# Designing a nanobody against a urease-associated protein

The target is a urease-associated protein, or one domain of it: MLALRPNCEYCDRDLPPDSPDARICSYECTFCADCVETVLFDVCPNCGGGFVPRPIRPSTERRPGVSLARQPASDERVRLKYGRSEVAAFVRAVRDIPPQAGSASRRAPAISPTGRDESSRAARAAAE

The starting nanobody, numbered sequentially along its chain: EVQLVESGGGLVQAGGSLRLSCVASGIDIGRYEVAWYRQPPGNERDWVATILRDRLNYADSVKGRFTVSRDNAKNTLYLQMNSLEPEDTATYYCWDSAYNIWGQGTLVTVSS

Computed backbone of the complex, before any changes:
């Protein structure tokens, strides 16, 4: 079940469950639309994948047993463990993948993307 | 070519003020996250302040004393530093998220 995280992992801005500004990657990491547009350029710094708007969980029971009240949002705040320059370097490397890979001018990035791994994330010091 | 050029550093007495400027060329700083960092002598670069769109954030050590701002028409990032302390002595750098580049730095020395 999708965890509705309370904040952007990059800038720590509040993202309440009904916010139209929340974005999620395929690993459900949560960022605000501003960070996705102005810092991340649609590249998740945890996995290297893209983003979609986070769906809004209805507050009313339109079907029995499902609503924000029955399945509440998460209160667990998560902060990105990479520093600003480290994020920018990763994002640039991923964005340099050639637009036409079969005939393209840009090569695939040499660095390995850092994925969402709870054990790896827990071991890193907070970088801001 | 993308460049960031800091200026406005100098020698100032404790309790004094300085305004630093960072003039950007080849990039529109109004569209991206931009930040100030500082490197005290013999130490690592430390984050000072950030602008992301209309949101401003500050390191705890400078909150209430420093103000970051941006003039999009001049493509310039500013840092107004008030109530300066000797611990604020450092080379100050600006940074941008789009190109992950740094300026050359401007030295601020705060004497007692």
């Amino acid at each position: 079940m999708l965890a509705l995280r309370p904040n952007c992992e990059y800038c720590d801005r509040d993202l309440p469950p009904d916010s139209p500004d929340a974005r999620i990657c395929s690993y459900e990491c949560t960022f605000c639309a501003d960070c996705v547009e102005t810092v991340l350029f649609d590249v998740c710094p945890n996995c290297g994948g893209g983003f979609v708007p986070r769906p809004i969980r209805p507050s009313t029971e339109r079907r029995p047993g499902v609503s924000l009240a029955r399945q509440p949002a998460s209160d667990e705040r998560v902060r990105l463990k990479y520093g600003r320059s480290e994020v920018a370097a990763f994002v640039r490397a991923v964005r340099d993948i050639p637009p036409q890979a079969g005939s393209a001018s840009r090569r695939a990035p040499a660095i390995s993307p850092t994925g969402r791994d709870e054990s790896s994330r827990a071991a890193r010091a907070a970088a801001e | 070519e993308v460049q960031l050029v800091e200026s406005g550093g100098g020698l100032v007495q404790a309790g004094g003020s300085l305004r630093l400027s960072c003039v950007a060329s080849g990039i529109d700083i109004g569209r991206y996250e931009v930040a100030w960092y500082r490197q005290p002598p013999g130490n690592e670069r430390d984050w000072v302040a950030t602008i992301l769109r209309d949101r401003l954030n500050y390191a705890d050590s400078v909150k209430g004393r420093f103000t970051v701002s941006r003039d999009n028409a001049k493509n310039t990032l500013y840092l107004q530093m008030n109530s300066l302390e000797p611990e604020d002595t450092a080379t100050y750098y600006c940074w941008d998220s789009a190109y992950n580049i740094w300026g050359q730095g401007t030295l601020v020395t705060v004497s007692s």

Every structure here is computed, and every effect on binding is a prediction, not a measurement.

Mutant 1. Y32K replaces a CDR1 tyrosine that rests against target F41. The mutant ranks far worse, so the starting sequence remains the working design. No reliable binding pose emerges. A flexible, charged lysine is probably a poor substitute for a ring beside the nonpolar face of a phenylalanine.

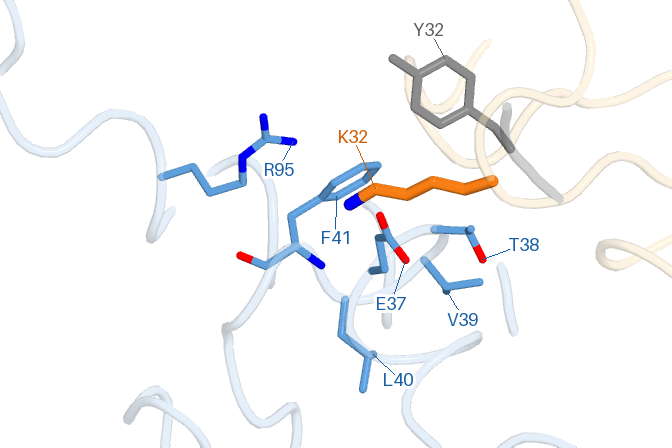
Y32K overlaid on the earlier pose near target T38, V39 and F41, with the old side chain gray, the new one orange and target residues blue. Only one of the repeated predictions is pictured each time, with dashes for its possible hydrogen bonds; the description keeps to bonds found in a majority of the models.

Mutant 2. S97Q lengthens a CDR3 serine that hydrogen-bonds to the backbone of target T38 and sits against V39. It ranks worse and is dropped. Its placement on the target is uncertain, but glutamine may be too long to make the close backbone bond that serine does.

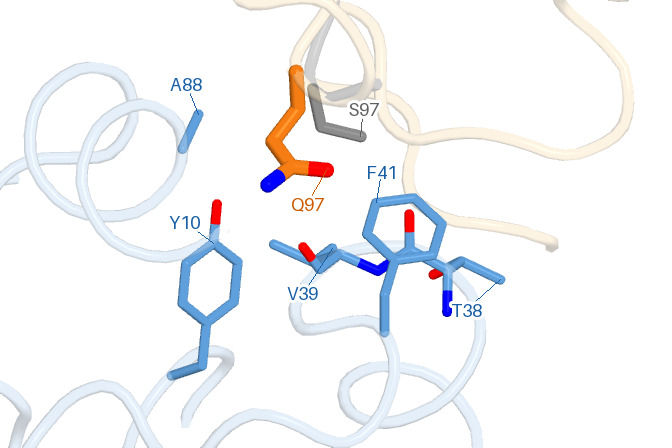
S97Q overlaid on the earlier pose, with target T38, V39 and F41.

Mutant 3. Y32L+E33W+R55Y+N100A spans all three loops. Y32 touches target F41, while E33 hydrogen-bonds to target Y10, lies against V39 and forms a salt bridge with R84. R55 pairs with target D34 but sits near the like-charged R13, and N100 bonds to target S85 and touches A88. The combination ranks far worse and is discarded, with no dependable pose. Giving up so many polar interactions at once is a plausible cause, though no single mutation can be blamed.

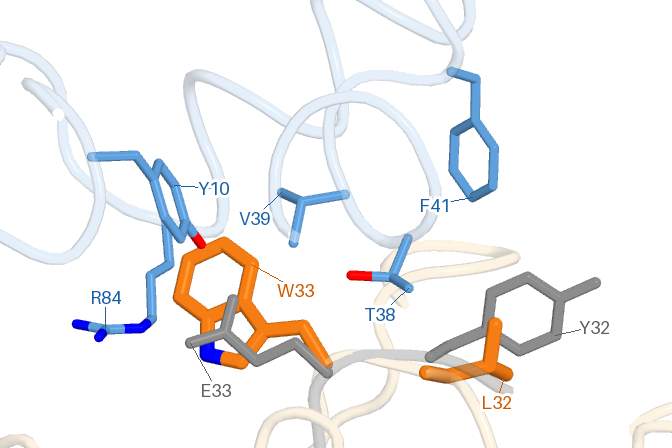
E33W and Y32L overlaid on the earlier pose, with target Y10, F41 and R84.

Mutant 4. A98W enlarges a CDR3 alanine whose contribution is a hydrogen bond from its backbone to target R92. This one ranks better and becomes the working design. The bond survives, and the indole now lies against target F41 and R95, while binder T50 comes into contact with target R84. The gain probably comes from covering nonpolar surface that alanine cannot reach.

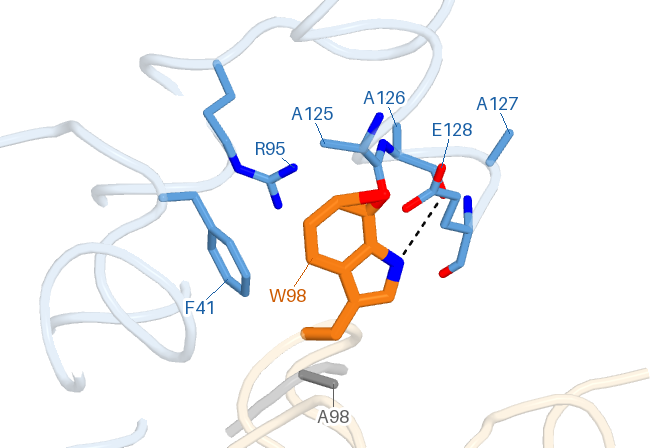
A98W with target F41 and R95.

Mutant 5. Y32F removes the hydroxyl from the CDR1 ring that meets target F41. The result ranks better, and F32 joins W98 in the working design. The ring still contacts F41, and the binder's pose shifts. Together with Y32K, this suggests that the site favors a nonpolar ring, although the shift makes it hard to credit local packing alone.

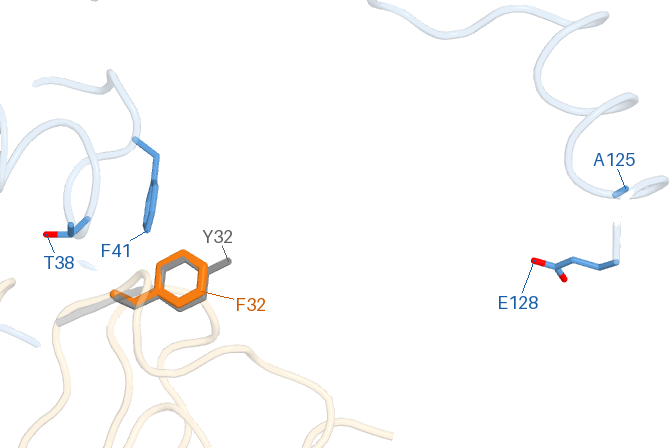
Y32F with target T38 and F41.

Mutant 6. L52F+R53K alters neighboring CDR2 residues. L52 fits against target Y10 and D34, and R53 touches target T38 and forms salt bridges with D34 and E37. The pair ranks far worse and is rejected. The complex cannot be modelled with confidence. Phenylalanine may crowd the site, or lysine may fail to span the acids as arginine's broad guanidinium group does.

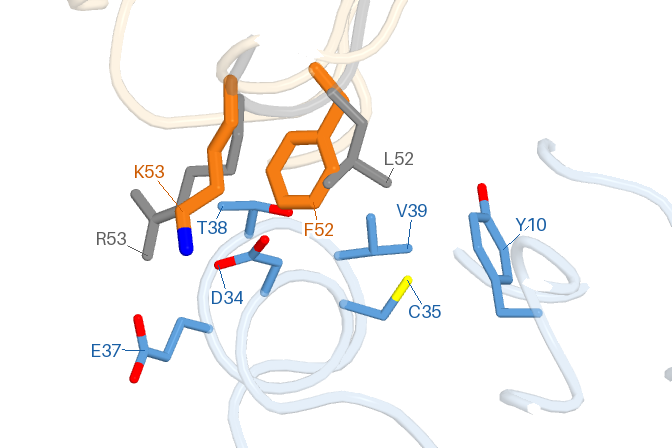
L52F and R53K overlaid on the earlier pose, with target Y10, D34 and E37.

Mutant 7. R31T+R53Y+R55W+W95Q replaces three arginines and a CDR3 tryptophan. R31 only grazes target T38, R53 pairs with target D34 and E37, R55 pairs with D34 beside target R13, and W95 leans on target R84. Ranking far worse, the mutant is set aside. It has no well-defined pose. Losing the positive charges that face the target's acidic helix is a likely cost, but the other changes may contribute.

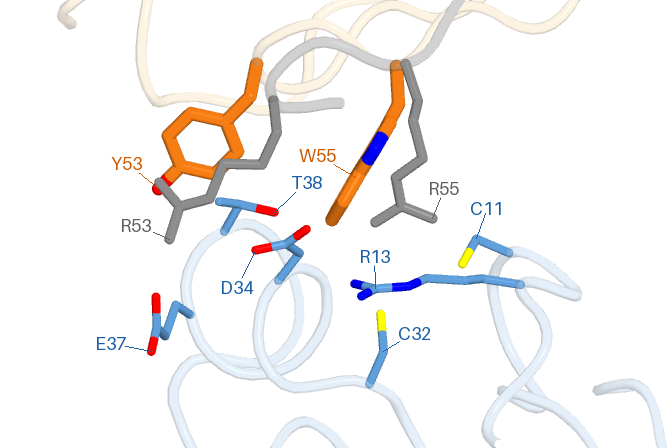
R55W and R53Y overlaid on the earlier pose, with target R13, D34 and E37.

Mutant 8. G30E+T50S combines a CDR1 position that has no lasting target contact with a CDR2 threonine that presses on target R84. It ranks better, and both mutations are carried forward. E30 also stays clear of the target, whereas S50 hydrogen-bonds to R84. Dropping the methyl group may let the hydroxyl approach the arginine, though an indirect effect of E30 cannot be excluded.

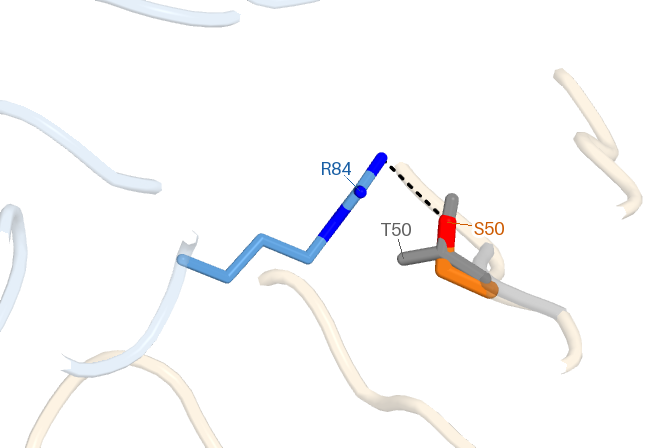
T50S beside target R84, with the old binder overlaid on the new pose.

Mutant 9. D54F changes a CDR2 aspartate that makes no consistent contact with the target. The mutant ranks far worse and is not kept. F54 makes none either, so contacts do not explain the loss. The aspartate may help shape the turn that presents binder R53 and R55.

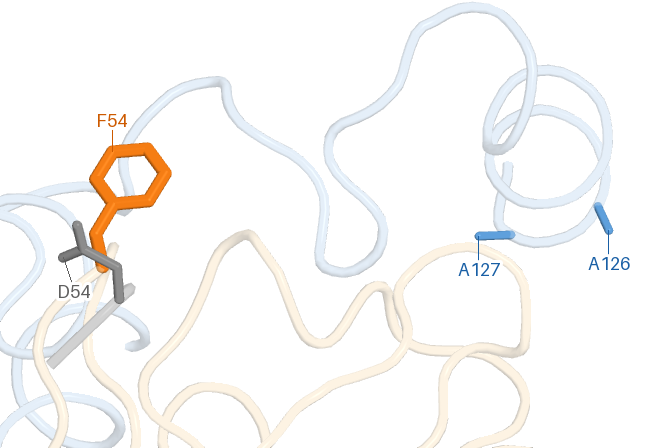
D54F with target A126 and A127.

Mutant 10. R31K swaps the basic side chain at a CDR1 position that now hydrogen-bonds to the backbone of target S112. The ranking is about the same, and the working design keeps arginine. Lysine makes the same bond, while the backbone bond to target R92 passes from binder W98 to Y99. Either basic residue seems adequate in this setting.

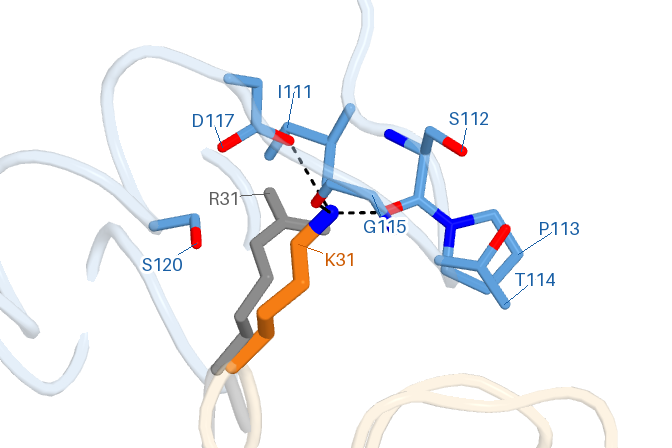
R31K with target S112, G115 and D117.

Mutant 11. R31K+V34M+L52I+R55Y changes CDR1 and CDR2 together. R31 bonds to the backbone of target S112, binder V34 has no regular target contact, and L52 touches target Y10, D34 and C35. R55 pairs with target D34 while lying close to R13. This set ranks better and becomes the working design. K31 keeps its bond and also reaches the target's G115 backbone and D117 carboxylate. M34 remains out of contact, I52 retains target Y10 and D34, and Y55 settles against target C11 and R13. Binder D28 and N57 gain bonds to the backbone of target G115 and C11, respectively, while E33 loses its packing against target R84 but keeps the salt bridge. Trading the salt bridge at position 55 for relief from charge repulsion may help, but no mutation earns the credit alone. R55Y was also in mutant 3, which shows how a combination can obscure its parts.

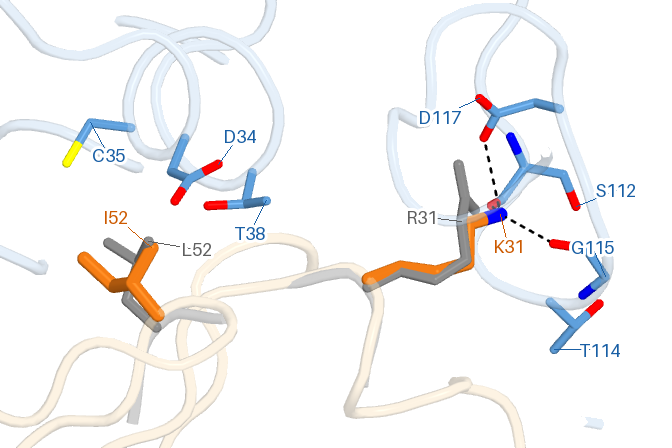
R31K and L52I with target D34, C35, S112, G115 and D117.

Mutant 12. K31Y+E33P replaces two charged CDR1 residues. K31 engages target S112, G115 and D117, and E33 contacts target Y10, V39 and R84. The mutant ranks far worse and is abandoned. No trustworthy pose is found. Neither replacement can form the original salt bridge, and proline may also distort the backbone.

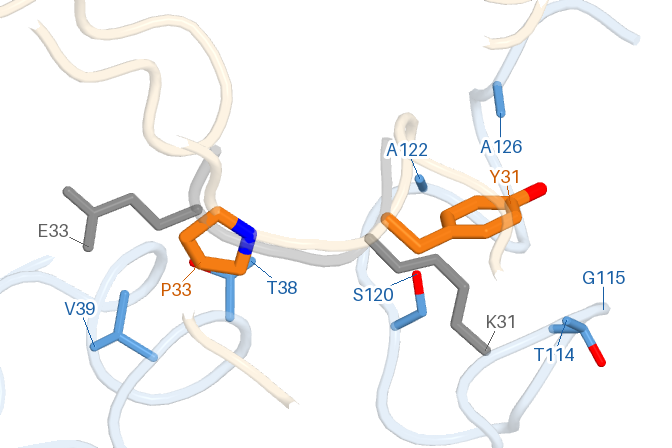
K31Y and E33P overlaid on the earlier pose, with target V39, T114 and G115.

Mutant 13. I52T+S97T puts threonine in CDR2 and CDR3. I52 lies against target Y10 and D34, and S97 bonds to the backbone of target T38 beside V39. Together they rank far worse, leaving the working design unchanged. T52 hydrogen-bonds to target D34 in place of the old packing, and T97 touches target F41 but loses the T38 bond. Binder D54 moves against the like-charged target D34, S50 releases target R84, and D28 loses target T114 and G115. These modest substitutions appear to unsettle much of the interface.

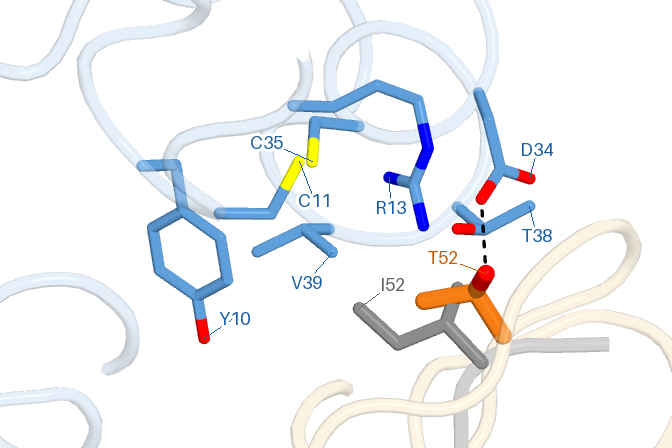
I52T with target Y10, D34 and C35.

Mutant 14. I27A+S50Y trims a CDR1 isoleucine that brushes target P113 and T114, and enlarges the serine bonded to target R84. It ranks far worse and is dropped. A27 loses contact, and the pose shifts. Y50 bonds to the backbone of target C11 and packs against C11 and R84, and E33 regains its packing on R84, but binder D28 lets go of the target's P113 to G115 stretch. Tyrosine's bulk may displace the binder, or alanine may leave CDR1 less well supported.

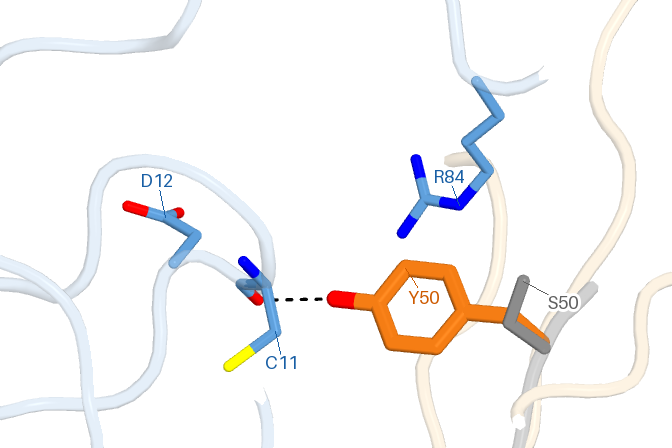
S50Y with target C11, D12 and R84.

Mutant 15. W98L shrinks the CDR3 residue that now covers target F41, R95, I111 and P113. The mutant ranks about level with the working design, which retains tryptophan. Leucine keeps the F41 contact and bonds through its backbone to target R92, while binder D28 loses its hold on target P113 to G115. Since alanine does less well here, reaching F41 with a sizeable hydrophobic group may be what matters. The D28 contacts look dispensable, so their loss alone probably does not explain mutants 13 and 14.

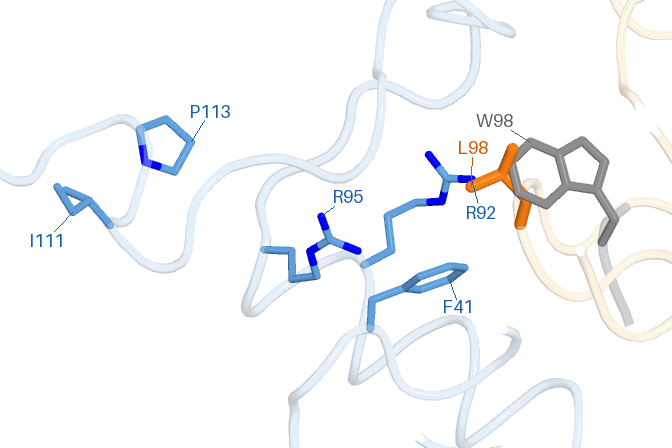
W98L with target F41, R92, R95, I111 and P113.

Mutant 16. S97M puts a long nonpolar side chain where serine meets target V39 and the T38 backbone. It ranks worse, and serine stays. Methionine touches target V39, F41, V87 and A88, and binder I52 adds packing on target C35 and V39. However, the T38 bond is gone, binder K31 loses target S112 and D117, and D28 loses target G115. As with glutamine, the site seems to prefer a small hydrogen-bonding residue to extra bulk.

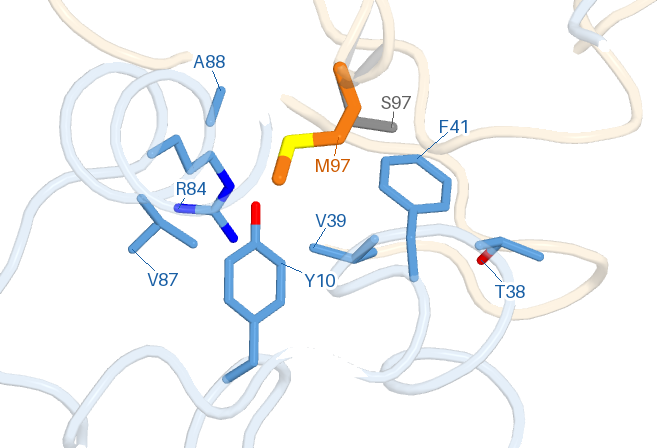
S97M with target T38, V39, F41, V87 and A88.

Mutant 17. Y99W enlarges a CDR3 ring that rests on target P113. The ranking is essentially unchanged, and tyrosine is retained. Tryptophan keeps P113 and also reaches target R92. That added contact brings no evident benefit, perhaps because it lies at the edge of the interface.

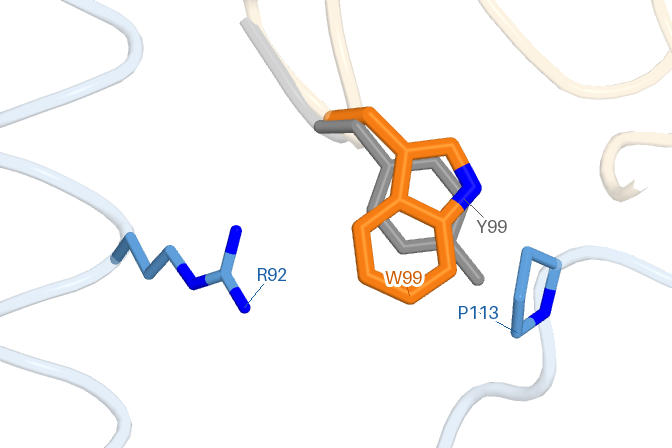
Y99W with target R92 and P113.

Mutant 18. S50N+Y55Q introduces amides in CDR2, where S50 bonds to target R84 and Y55 lies against target C11 and R13. The pair ranks worse and is not adopted. N50 only skims R84. Q55 keeps both neighbors and adds a hydrogen bond to R13, but binder N57 loses its bond to the C11 backbone. The new bond probably fails to repay those lost, though the two mutations cannot be separated.

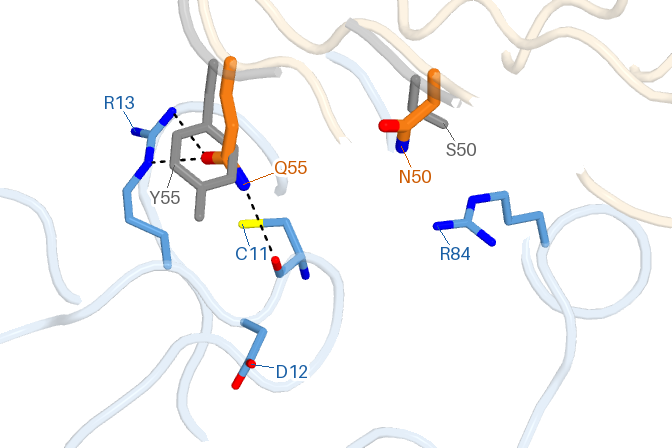
Y55Q and S50N with target C11, R13 and R84.

The best design overall is mutant 11, which carries G30E+R31K+Y32F+V34M+T50S+L52I+R55Y+A98W. It ranks far better than the start, and its interface is predicted with confidence.

Final sequence: EVQLVESGGGLVQAGGSLRLSCVASGIDIEKFEMAWYRQPPGNERDWVASIIRDYLNYADSVKGRFTVSRDNAKNTLYLQMNSLEPEDTATYYCWDSWYNIWGQGTLVTVSS

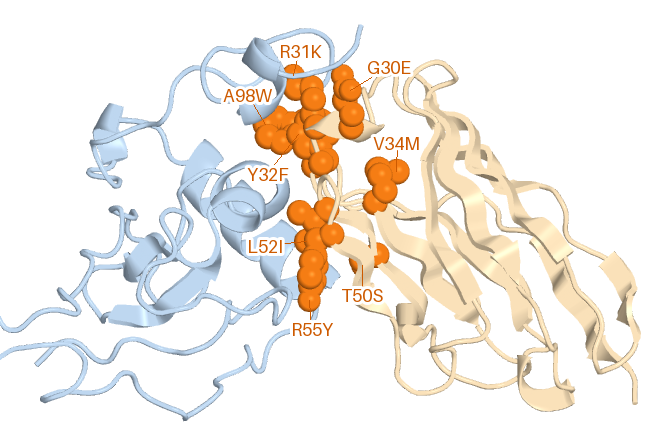
The whole final complex, with the target pale blue, the binder pale orange and the side chains that differ from the start as orange spheres.

The predictions favor nonpolar cover over target F41, supplied by phenylalanine at binder position 32 and tryptophan or leucine at 98. Next to it, they favor serine at 97, small enough to bond to the target's T38 backbone. These preferences have the clearest support, because single mutations test them.

Around that patch, the modelled interface matches charges, with binder E33 facing target R84, R53 facing target D34 and E37, and K31 facing target D117. The favored designs also have serine at 50 beside target R84, leucine or isoleucine at 52 against target Y10, and, in the best, tyrosine at 55 beside target R13. Binder W95 against target R84 and N100 bonded to target S85 persist throughout the working designs. Evidence for these positions comes mostly from combined mutations and is less certain. Position 99 accepts either tyrosine or tryptophan.

The predictions argue against lysine at 32, longer side chains at 97, phenylalanine at 54 despite its lack of target contact, and combinations that remove E33 or R53. Added contacts are not expected to strengthen binding when they come at the cost of the short polar bonds that seem to position the loops.